# Reading a binder's interface on scyllo-inositol 2-dehydrogenase

The surface covered here mixes greasy patches with positive charge. Helices supply methionine, leucine and lysine, while nearby loops add arginines, a tyrosine, a histidine and a proline. It belongs to bacterial scyllo-inositol 2-dehydrogenase (NADP(+)), and the sequence shown may be one domain of it. All structures and outcomes below are computed, not measured.

Target sequence: MSKITEVGLVGYGMAGQAFHAPIISSVNGLNLKTVVERREQKAKDRYPWVSSVKSVEELLADPEIELVVIATPNATHFDYARLALEAGKHVVVDKPFTATSAEAKTLIKLAQEKNCLLSVFQNRRWDGDFQTVRQVIEQGLLGRVVEVEVHYDRYINYLRPHTWKEEENPGAGIVFDLGSHLIDQAQVLFGLPKSVTADIRRQREDSQIDDAFELILNFEKGIKVTLKAGMLVREKGPHFIVHGTKGSFVKYGLDPQEAALKLGLMPNDDPLWGQEPTEDWGVLNTEVNGLHYIGKVETIRGDYRAYYENISAALSQGIKLAVKPEEALNTIRIIELALESQKQQRTLTYSAE

Starting binder, 85 residues: MFITPEEFARYEVELLQPKIVFQIDGKEVIVTTPEQLHELVKAGKVVVIEADEDTVDENGELEIFLYVVDQKGDDVLVKVKPKAS

Modelled complex:
Amino acid sequence: MSKITEVGLVGYGMAGQAFHAPIISSVNGLNLKTVVERREQKAKDRYPWVSSVKSVEELLADPEIELVVIATPNATHFDYARLALEAGKHVVVDKPFTATSAEAKTLIKLAQEKNCLLSVFQNRRWDGDFQTVRQVIEQGLLGRVVEVEVHYDRYINYLRPHTWKEEENPGAGIVFDLGSHLIDQAQVLFGLPKSVTADIRRQREDSQIDDAFELILNFEKGIKVTLKAGMLVREKGPHFIVHGTKGSFVKYGLDPQEAALKLGLMPNDDPLWGQEPTEDWGVLNTEVNGLHYIGKVETIRGDYRAYYENISAALSQGIKLAVKPEEALNTIRIIELALESQKQQRTLTYSAE
Amino acid sequence: MFITPEEFARYEVELLQPKIVFQIDGKEVIVTTPEQLHELVKAGKVVVIEADEDTVDENGELEIFLYVVDQKGDDVLVKVKPKAS
């Protein structure tokens, strides 16, 4: 392990500061070299070795930069990823991948033409609760799974001032913001749906974006997945509900990594990184070898470093990408189909073209 | 950029809504005044991060915004300006 990939980070807002920079700096094989900051040179306060530049073009002009991470607002993802690929750089894009599937297809084709790595930061694949649900399902602990519900419950009963997230822009709204995570997780569990039925709406007065959704994804073998998010949910329900022919698994609470990162905690400083308290462990109610079992399942420790460890290994050793851009394209296609389902007020068939 | 409690104390703060609800030590804590917010920051109960949403107001003056993050990772935006020294 002698080669270190030099990384340029485009965007030093919440995502860059709380997620990308600390995770990249915690991964052997990656060096955070340059950050694009428009006003002040803040990255040096935490990462004294880092250079700051004021534009993406200046970052791309550095021949030592090998990997470019796009952590800017959603509407900029396509243009910045395209510029980086055109400059021959490997690219990681924060979710959602693009505002449209056509943009995603363009980036995938460009990455292939340039022989560059392209991936999307779907960090919630390494949420501990998701990994635990995946194991419960894959180990067959519930028999044949028939229904899954995944909920992101928020209570924000006002329009957040001074943020692009409340503005009507390409890729805006909660279906892109939270739906991209939920759809990606459903894809990991069950692949591509056969059909989508969607209810997407504006519930907060004067909202300029969708702020609530319920998506019903129907899969092979009669599996139904309901993905729900809302911003007027004051009494939170379970995060995951999974039902099978032999039992159920119900899990409250969100993975602790996001909160820890936003509080400034570093993964490499905590030997128990990603550990949940016992009260957040999910309840398994099932049949095990003819015996009725009700108990808690210790949550797997999630670790977002694994995403960037995979990126490093893919670049240095040719290891298979964990998050392929085609999977992110599929997520955008499902979002587009969900929007059309709401518009037509009916179930629409998903077709992978 | 994370803002230290010492740095935050040098700002005058404008709350952008009448009530902020934080999760502090397993309880809801309601903040309705800048002084309450300053006390929470000073006590290390919330964390402050610079936002990238700075703007210019109708008079051409810089508007500075900070995120305040509670122990569950929920954030709110506040507007600030340096205190007169």

The starting binder lays Val47, Ile49, Phe65, Tyr67, Val69 and Leu77, all on strands, against the target, with Phe2 and Leu16 joining from loops. Its Val47 meets target Leu263, and its Ile49 meets target Met14. Around them are charge pairs: binder Glu50 with target Lys42, Asp54 with Arg39, and Asp75 with Lys262. Each trial changes the running best, which is replaced only when a variant is predicted to improve on it.

## Trial 1: methionine 1 to leucine, leucine 16 to phenylalanine, leucine 62 to histidine

What happens when these three loop residues change together? The variant is predicted to bind worse, so the starting design remains the running best. Leu1 keeps its backbone hydrogen bond to target Gln17 but shifts its packing from Lys42 to Arg46. Phe16 still rests on Pro161, and His62 loses a slight contact with Arg39. Elsewhere, binder Leu77 comes away from His162. These small losses may add up, but no single change can be blamed.

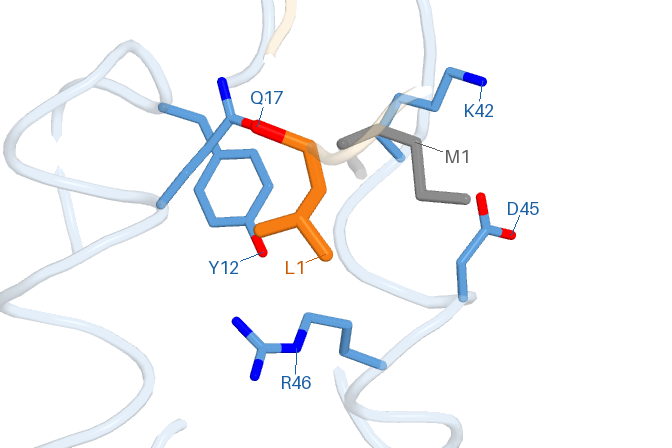
Methionine 1 to leucine, with the old side chain in gray, the new one in orange and target residues Tyr12, Gln17, Lys42, Asp45 and Arg46 in blue. Here and below, any dashes link polar atoms that lie close in one sampled model; a bond that most other predictions lack is treated as absent in the text.

## Trial 2: valine 47 to serine, phenylalanine 65 to tyrosine, aspartate 70 to glutamate, leucine 77 to lysine

Can these four strand positions take more polar or longer side chains? Predicted affinity is far lower, and the starting design stays. Before the change, Val47 packs on target Leu263, while Phe65 and Leu77 pack on His162. Afterward, the model finds no dependable placement for the binder. Swapping greasy side chains for polar ones probably weakens this packing, though the group can't be separated.

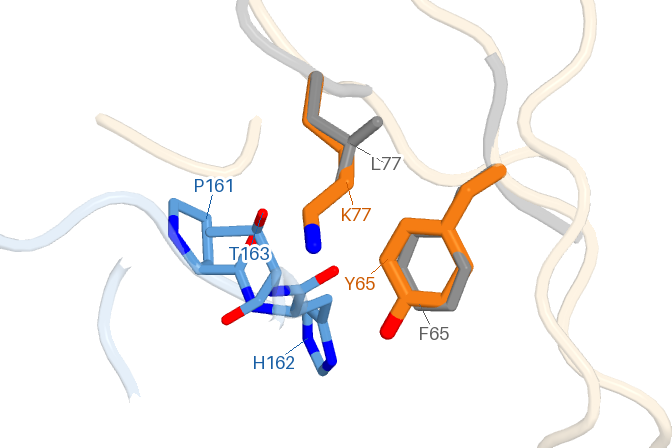
Leucine 77 to lysine and phenylalanine 65 to tyrosine, laid onto the earlier design's pose, near target Pro161, His162 and Thr163.

## Trial 3: aspartate 52 to arginine, glutamate 53 to isoleucine, phenylalanine 65 to leucine

Would two altered loop residues and a smaller strand side chain help? This variant comes out behind in the prediction, and the running best is unchanged. Leu65 still packs on target His162, and Ile53 gains a backbone hydrogen bond to Arg39 while resting on Glu40. Arg52, however, loses Asp52's light contact with Gly13 and Arg38. A likely reason is that arginine brings positive charge toward a surface already rich in it.

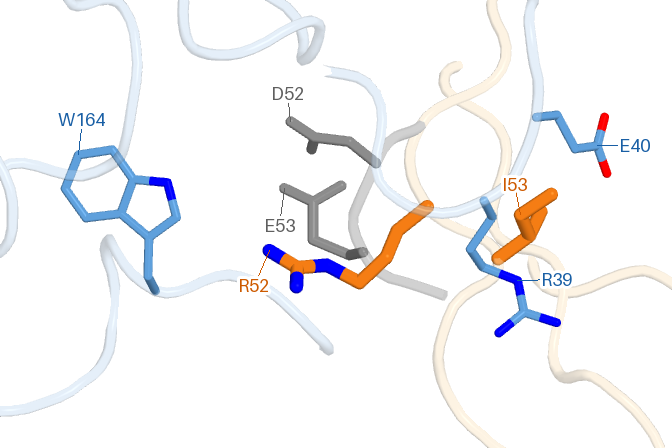
Glutamate 53 to isoleucine and aspartate 52 to arginine, with the old binder laid onto the new pose, near target Arg39, Glu40 and Trp164.

## Trial 4: isoleucine 49 to glutamine, glutamate 53 to tryptophan, aspartate 54 to tyrosine, glutamine 71 to tyrosine

Can three large aromatics and a polar strand residue improve the fit? The combination is predicted to be highly damaging and is not carried forward. The binder no longer has a trustworthy modelled position. In the running best, Ile49 packs on target Met14 and Asp54 forms a salt bridge with Arg39. Glutamine is less greasy and tyrosine has no negative charge, so both contacts are plausibly weakened.

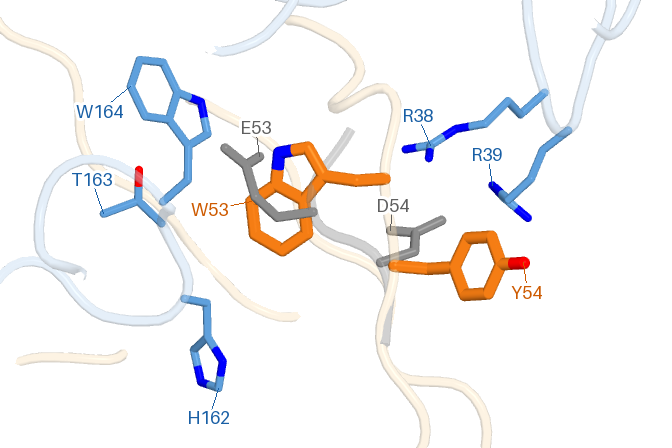
Glutamate 53 to tryptophan and aspartate 54 to tyrosine, laid onto the earlier design's pose, near target Arg38, Arg39, His162, Thr163 and Trp164.

## Trial 5: isoleucine 49 to glutamine, glutamate 50 to lysine, aspartate 54 to tyrosine, valine 69 to tyrosine

What if glutamine 49 and tyrosine 54 return with two new partners? The variant is predicted to bind far more weakly, so the starting design still leads. Again the interface can't be modelled with confidence. Glu50 had paired with target Lys42, although it also sat near the like charge of Glu40. Lysine would instead face Lys42 with the same charge, a probable handicap among four simultaneous changes.

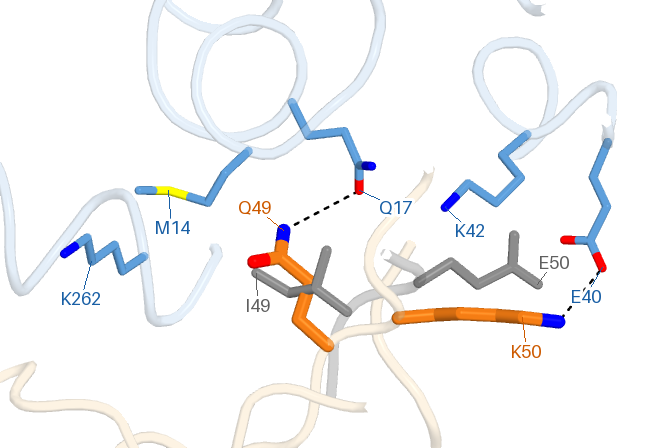
Glutamate 50 to lysine and isoleucine 49 to glutamine, near target Met14, Gln17, Glu40, Lys42 and Lys262.

## Trial 6: phenylalanine 2 to tyrosine, isoleucine 49 to methionine, leucine 62 to glutamate, serine 85 to asparagine

How does this set, spread from one end of the chain to the other, compare? It is predicted to bind better, and all four changes enter the running best. Tyr2 keeps the packing of Phe2 on target Arg46, Lys262 and Gly264, adds Leu263, and hydrogen-bonds to the backbone of Leu261, Lys262 and Gly264. Met49 reaches Gln17 as well as Met14, and Glu62 forms a salt bridge with Arg39. Residue 85 makes no steady contact. The added polar and charged contacts likely help, but their shares are unknown.

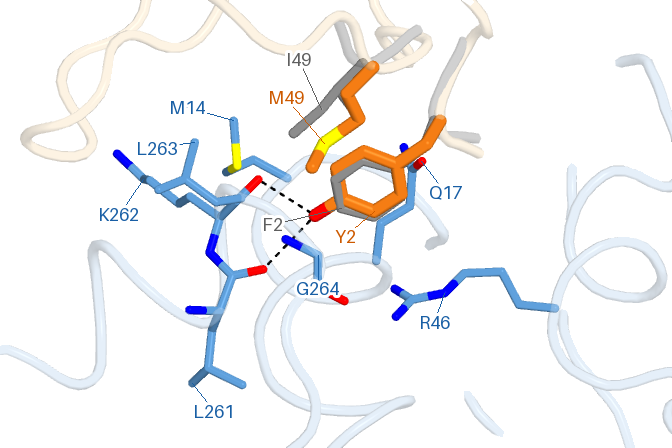
Phenylalanine 2 to tyrosine and isoleucine 49 to methionine, near target Met14, Gln17, Arg46, Leu261, Lys262, Leu263 and Gly264.

## Trial 7: glutamate 50 to threonine, glutamate 63 to leucine

Does the binder need both of these negative charges? Without them it comes out ahead in the prediction, and both changes are kept. Thr50 gives up the salt bridge with target Lys42, but retains the backbone hydrogen bond to Gln17 and adds another hydrogen bond to it. It also removes a negative charge from beside Glu40, which may offset the lost pair. Leu63 has no steady target contact, so any effect it has is unexplained.

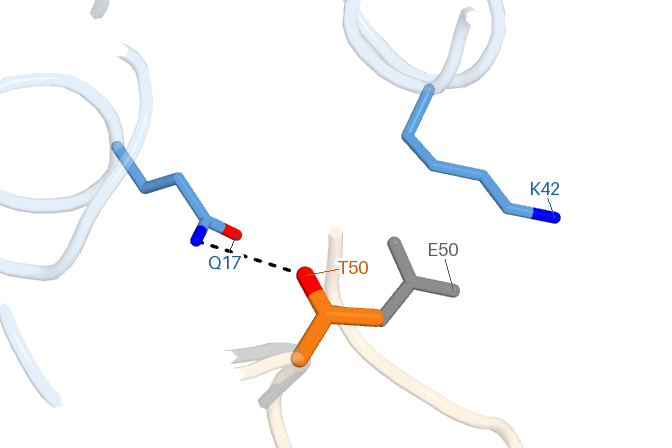
Glutamate 50 to threonine, near target Gln17 and Lys42.

## Trial 8: isoleucine 20 to leucine, valine 56 to lysine, lysine 72 to glutamate

Can changes at the edge of the interface, or away from it, matter? Here they are predicted to be advantageous, and all three join the running best. Residues 20 and 56 make no steady target contact, and Glu72 only grazes Ala259, as Lys72 did. Elsewhere, Asp54 gains a salt bridge with target Arg38, and Val69 now packs on Leu263. The contacts don't show how the changes produce those gains.

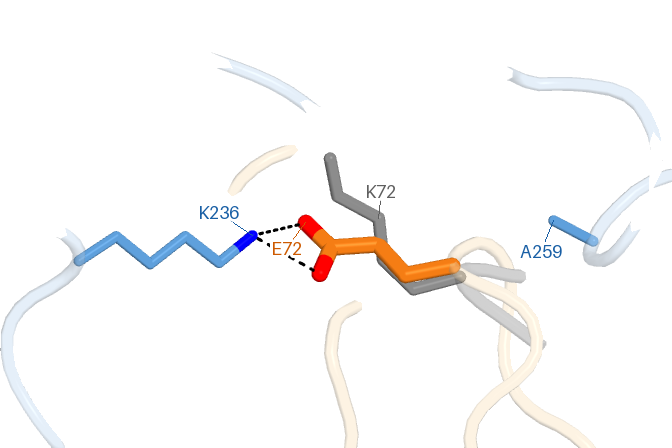
Lysine 72 to glutamate, near target Lys236 and Ala259.

## Trial 9: glutamine 71 to methionine, aspartate 75 to asparagine

Is a greasier loop residue a fair exchange for a charge on the neighboring strand? The pair is predicted to bind worse, and the running best stands. Met71 does pack on target Leu263, but Val69 loses its contact there. Asn75 still touches Met14 but no longer forms the salt bridge with Lys262. Losing that charge pair is a reasonable explanation, though the two changes were made together.

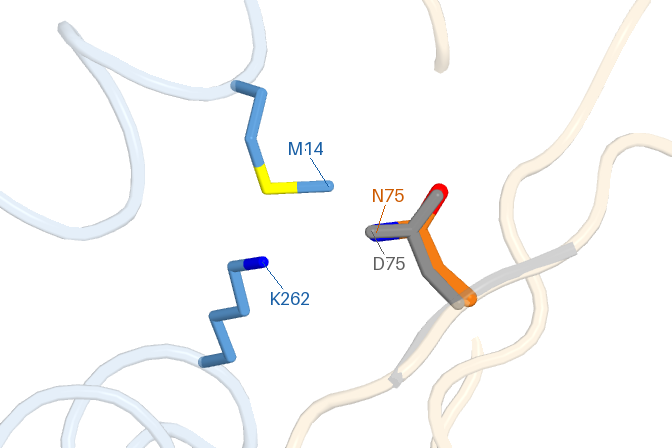
Aspartate 75 to asparagine, near target Met14 and Lys262.

## Trial 10: tyrosine 2 to glutamate, glutamate 53 to arginine, valine 69 to phenylalanine

Could a charge replace the aromatic ring at position 2 while two other sites change? Predicted affinity drops sharply, and none of the three is adopted. The modelled binder has no reliable seat on the target. Tyr2 had packed on target Arg46, Lys262, Leu263 and Gly264 and hydrogen-bonded to the backbone there. Glutamate has no ring to cover that patch, which may contribute to the loss.

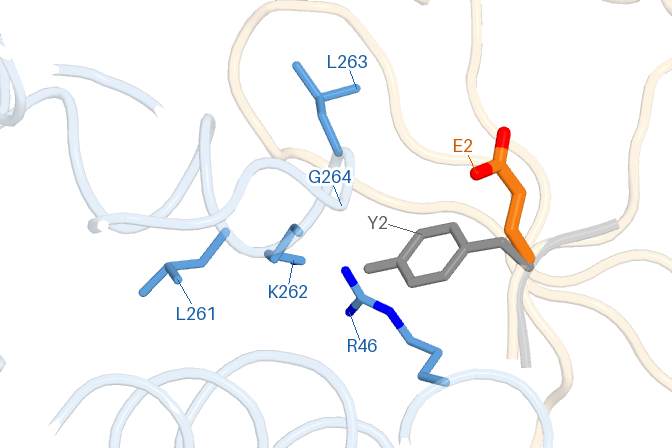
Tyrosine 2 to glutamate, laid onto the earlier design's pose, near target Arg46, Leu261, Lys262, Leu263 and Gly264.

## Trial 11: aspartate 54 to isoleucine, aspartate 70 to phenylalanine

Can greasy side chains take over from two aspartates? The variant is predicted to bind much more weakly, so both aspartates stay. Ile54 still packs on target Arg38 and Arg39 but can't form salt bridges with them. Binder Asp74 gains new ones with Arg154 and Arg160, while Val69 and Gly73 lose contacts with Leu263 and Lys262. The missing charge at position 54 probably matters, though Phe70 may also play a part.

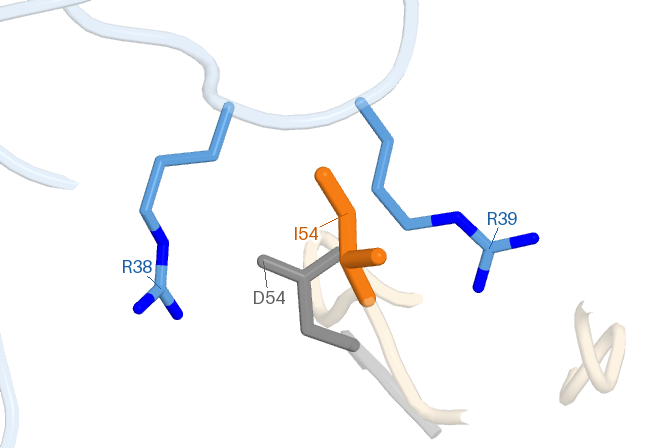
Aspartate 54 to isoleucine, near target Arg38 and Arg39.

## Trial 12: glutamine 17 to arginine, glutamate 28 to alanine, glutamate 62 to glutamine, leucine 77 to phenylalanine

Does a larger aromatic at 77 pay its way alongside three polar-site changes? The set falls far behind in the prediction and is dropped. Phe77 does pack more firmly on target His162 and Thr163. But Arg17 loses the hydrogen bond to Tyr158, Ala28 loses the salt bridge with Arg234, and Gln62 loses the one with Arg39. The lost polar and charged contacts plausibly outweigh the added packing.

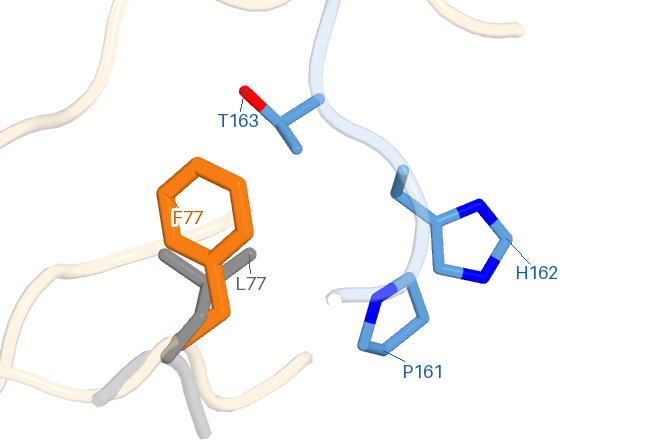
Leucine 77 to phenylalanine, near target Pro161, His162 and Thr163.

## Trial 13: methionine 1 to glutamate, glutamate 28 to arginine, valine 47 to glutamate

What follows from two new negative charges and one reversed charge? The prediction is strongly unfavorable, and the running best is untouched. No believable docked arrangement emerges. Glu28 had paired with target Arg234, which an arginine would meet with like charge. Val47 had packed on Leu263, where a charged side chain is a poor match. Either could contribute, as could the change at position 1.

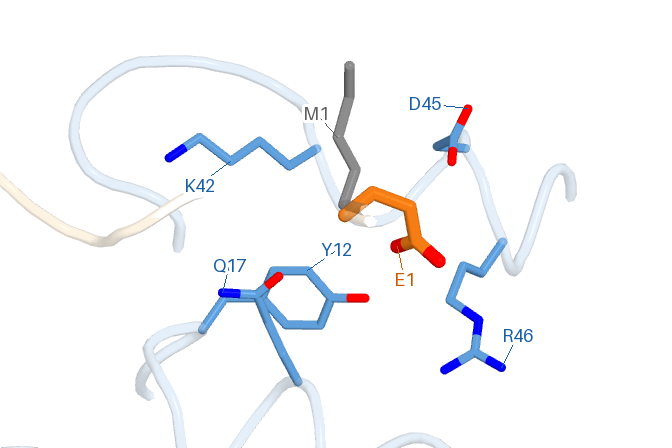
Methionine 1 to glutamate, laid onto the earlier design's pose, near target Tyr12, Gln17, Lys42, Asp45 and Arg46.

## Trial 14: glutamate 28 to glutamine, methionine 49 to serine

Are a neutral residue at 28 and a small one at 49 enough? This pair is predicted to be severely damaging and goes no further. The model can't place the binder with confidence. Met49 had packed on target Met14 and Gln17, and Glu28 had held a salt bridge with Arg234. Serine is much smaller and glutamine is uncharged, so both contacts likely suffer.

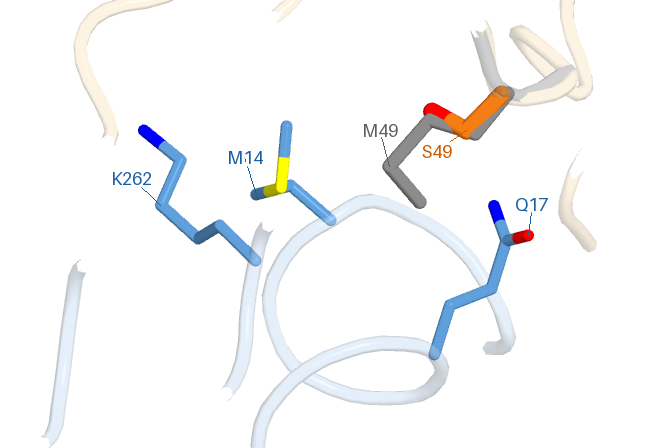
Methionine 49 to serine, laid onto the earlier design's pose, near target Met14, Gln17 and Lys262.

## Trial 15: glutamine 17 to glutamate, glutamate 62 to glutamine

What if an amide and an acid trade places between these two loop positions? The exchange is predicted to bind far worse, and the running best keeps its original pair. Glu17 still packs on target Tyr158 but loses the hydrogen bond. Gln62 loses steady contact with Arg39, and Asp54 lets go of Arg38. Removing negative charge near the arginines is one probable cause.

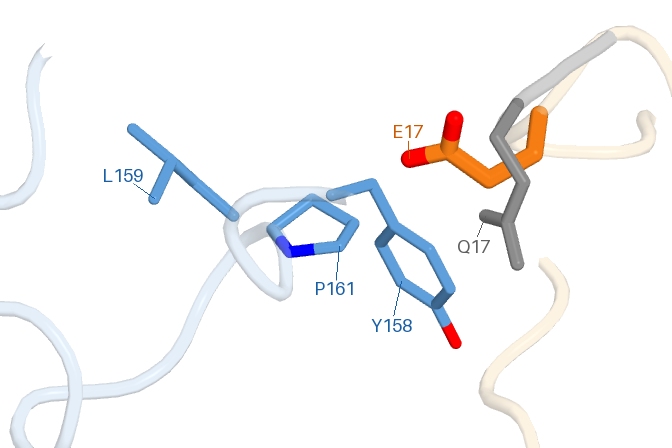
Glutamine 17 to glutamate, near target Tyr158, Leu159 and Pro161.

## Trial 16: methionine 1 to leucine, aspartate 54 to leucine, glutamate 72 to aspartate

Can leucine serve at positions 1 and 54 with a shorter acid at 72? Predicted affinity is much lower, and no change is retained. Leu1 loses its backbone hydrogen bond to target Gln17 and sits only loosely nearby. Leu54 gives up the salt bridges with Arg38 and Arg39, while Asp72 grazes Ala259 just as Glu72 did. The lost charge at 54 is a likely contributor, but not an isolated one.

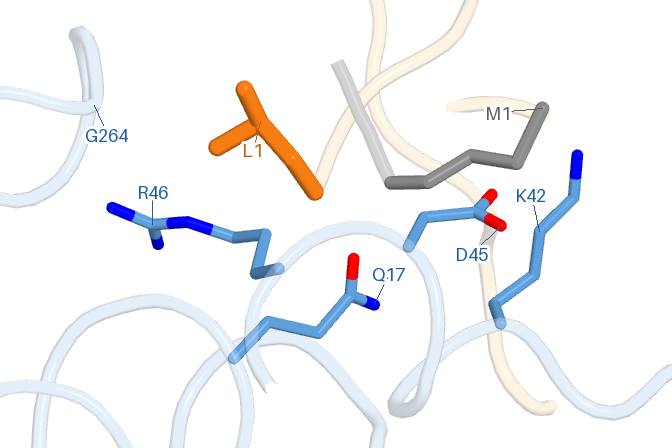
Methionine 1 to leucine, near target Gln17, Lys42, Asp45, Arg46 and Gly264.

## The final design

The running best from trial 8 is the overall best, and it is predicted to bind far better than the start. It carries Tyr2, Leu20, Met49, Thr50, Lys56, Glu62, Leu63, Glu72 and Asn85.

Final binder: MYITPEEFARYEVELLQPKLVFQIDGKEVIVTTPEQLHELVKAGKVVVMTADEDTKDENGEELIFLYVVDQEGDDVLVKVKPKAN

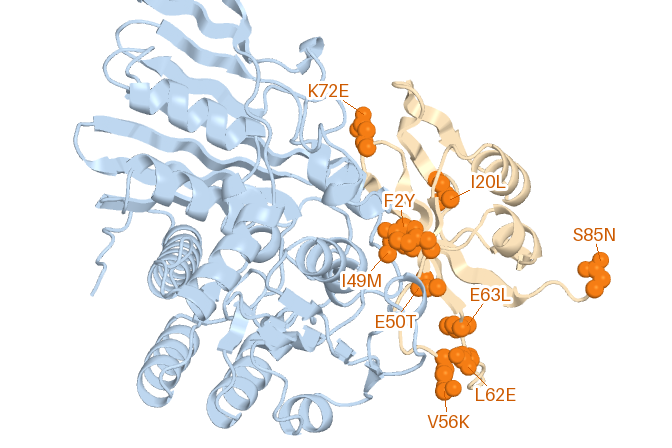
The whole final complex, with the target in pale blue, the binder in pale orange and the side chains that differ from the start as orange spheres.

## What this target wants from a binder

The predictions favor a greasy core ringed by negative charge. In the core, Val47 and Val69 meet target Leu263, Met49 meets Met14, and Phe65 meets His162. Polar replacements at 47 and 49 appear only in losing groups, and so do all the replacements tried at 65 and 69, including other greasy ones. At position 2, the favored side chain is an aromatic that can also hydrogen-bond, as tyrosine does.

Around that core, the predictions favor acids facing the target's basic residues: Glu28 toward Arg234, Asp54 and Glu62 toward Arg38 and Arg39, and Asp75 toward Lys262. Neutral replacements for these acids in the running best always accompany a loss. More negative charge is not always better, though: threonine at 50, near target Glu40, belongs to a winning pair. Gln17 is best kept for its hydrogen bond to Tyr158, and Met1 for its place beside Gln17 and Lys42.

What to avoid, then, is polar side chains in the core, positive charge facing the arginines, and the loss of acids that pair with them. Because every trial combined changes, these are patterns to test one position at a time, not settled rules.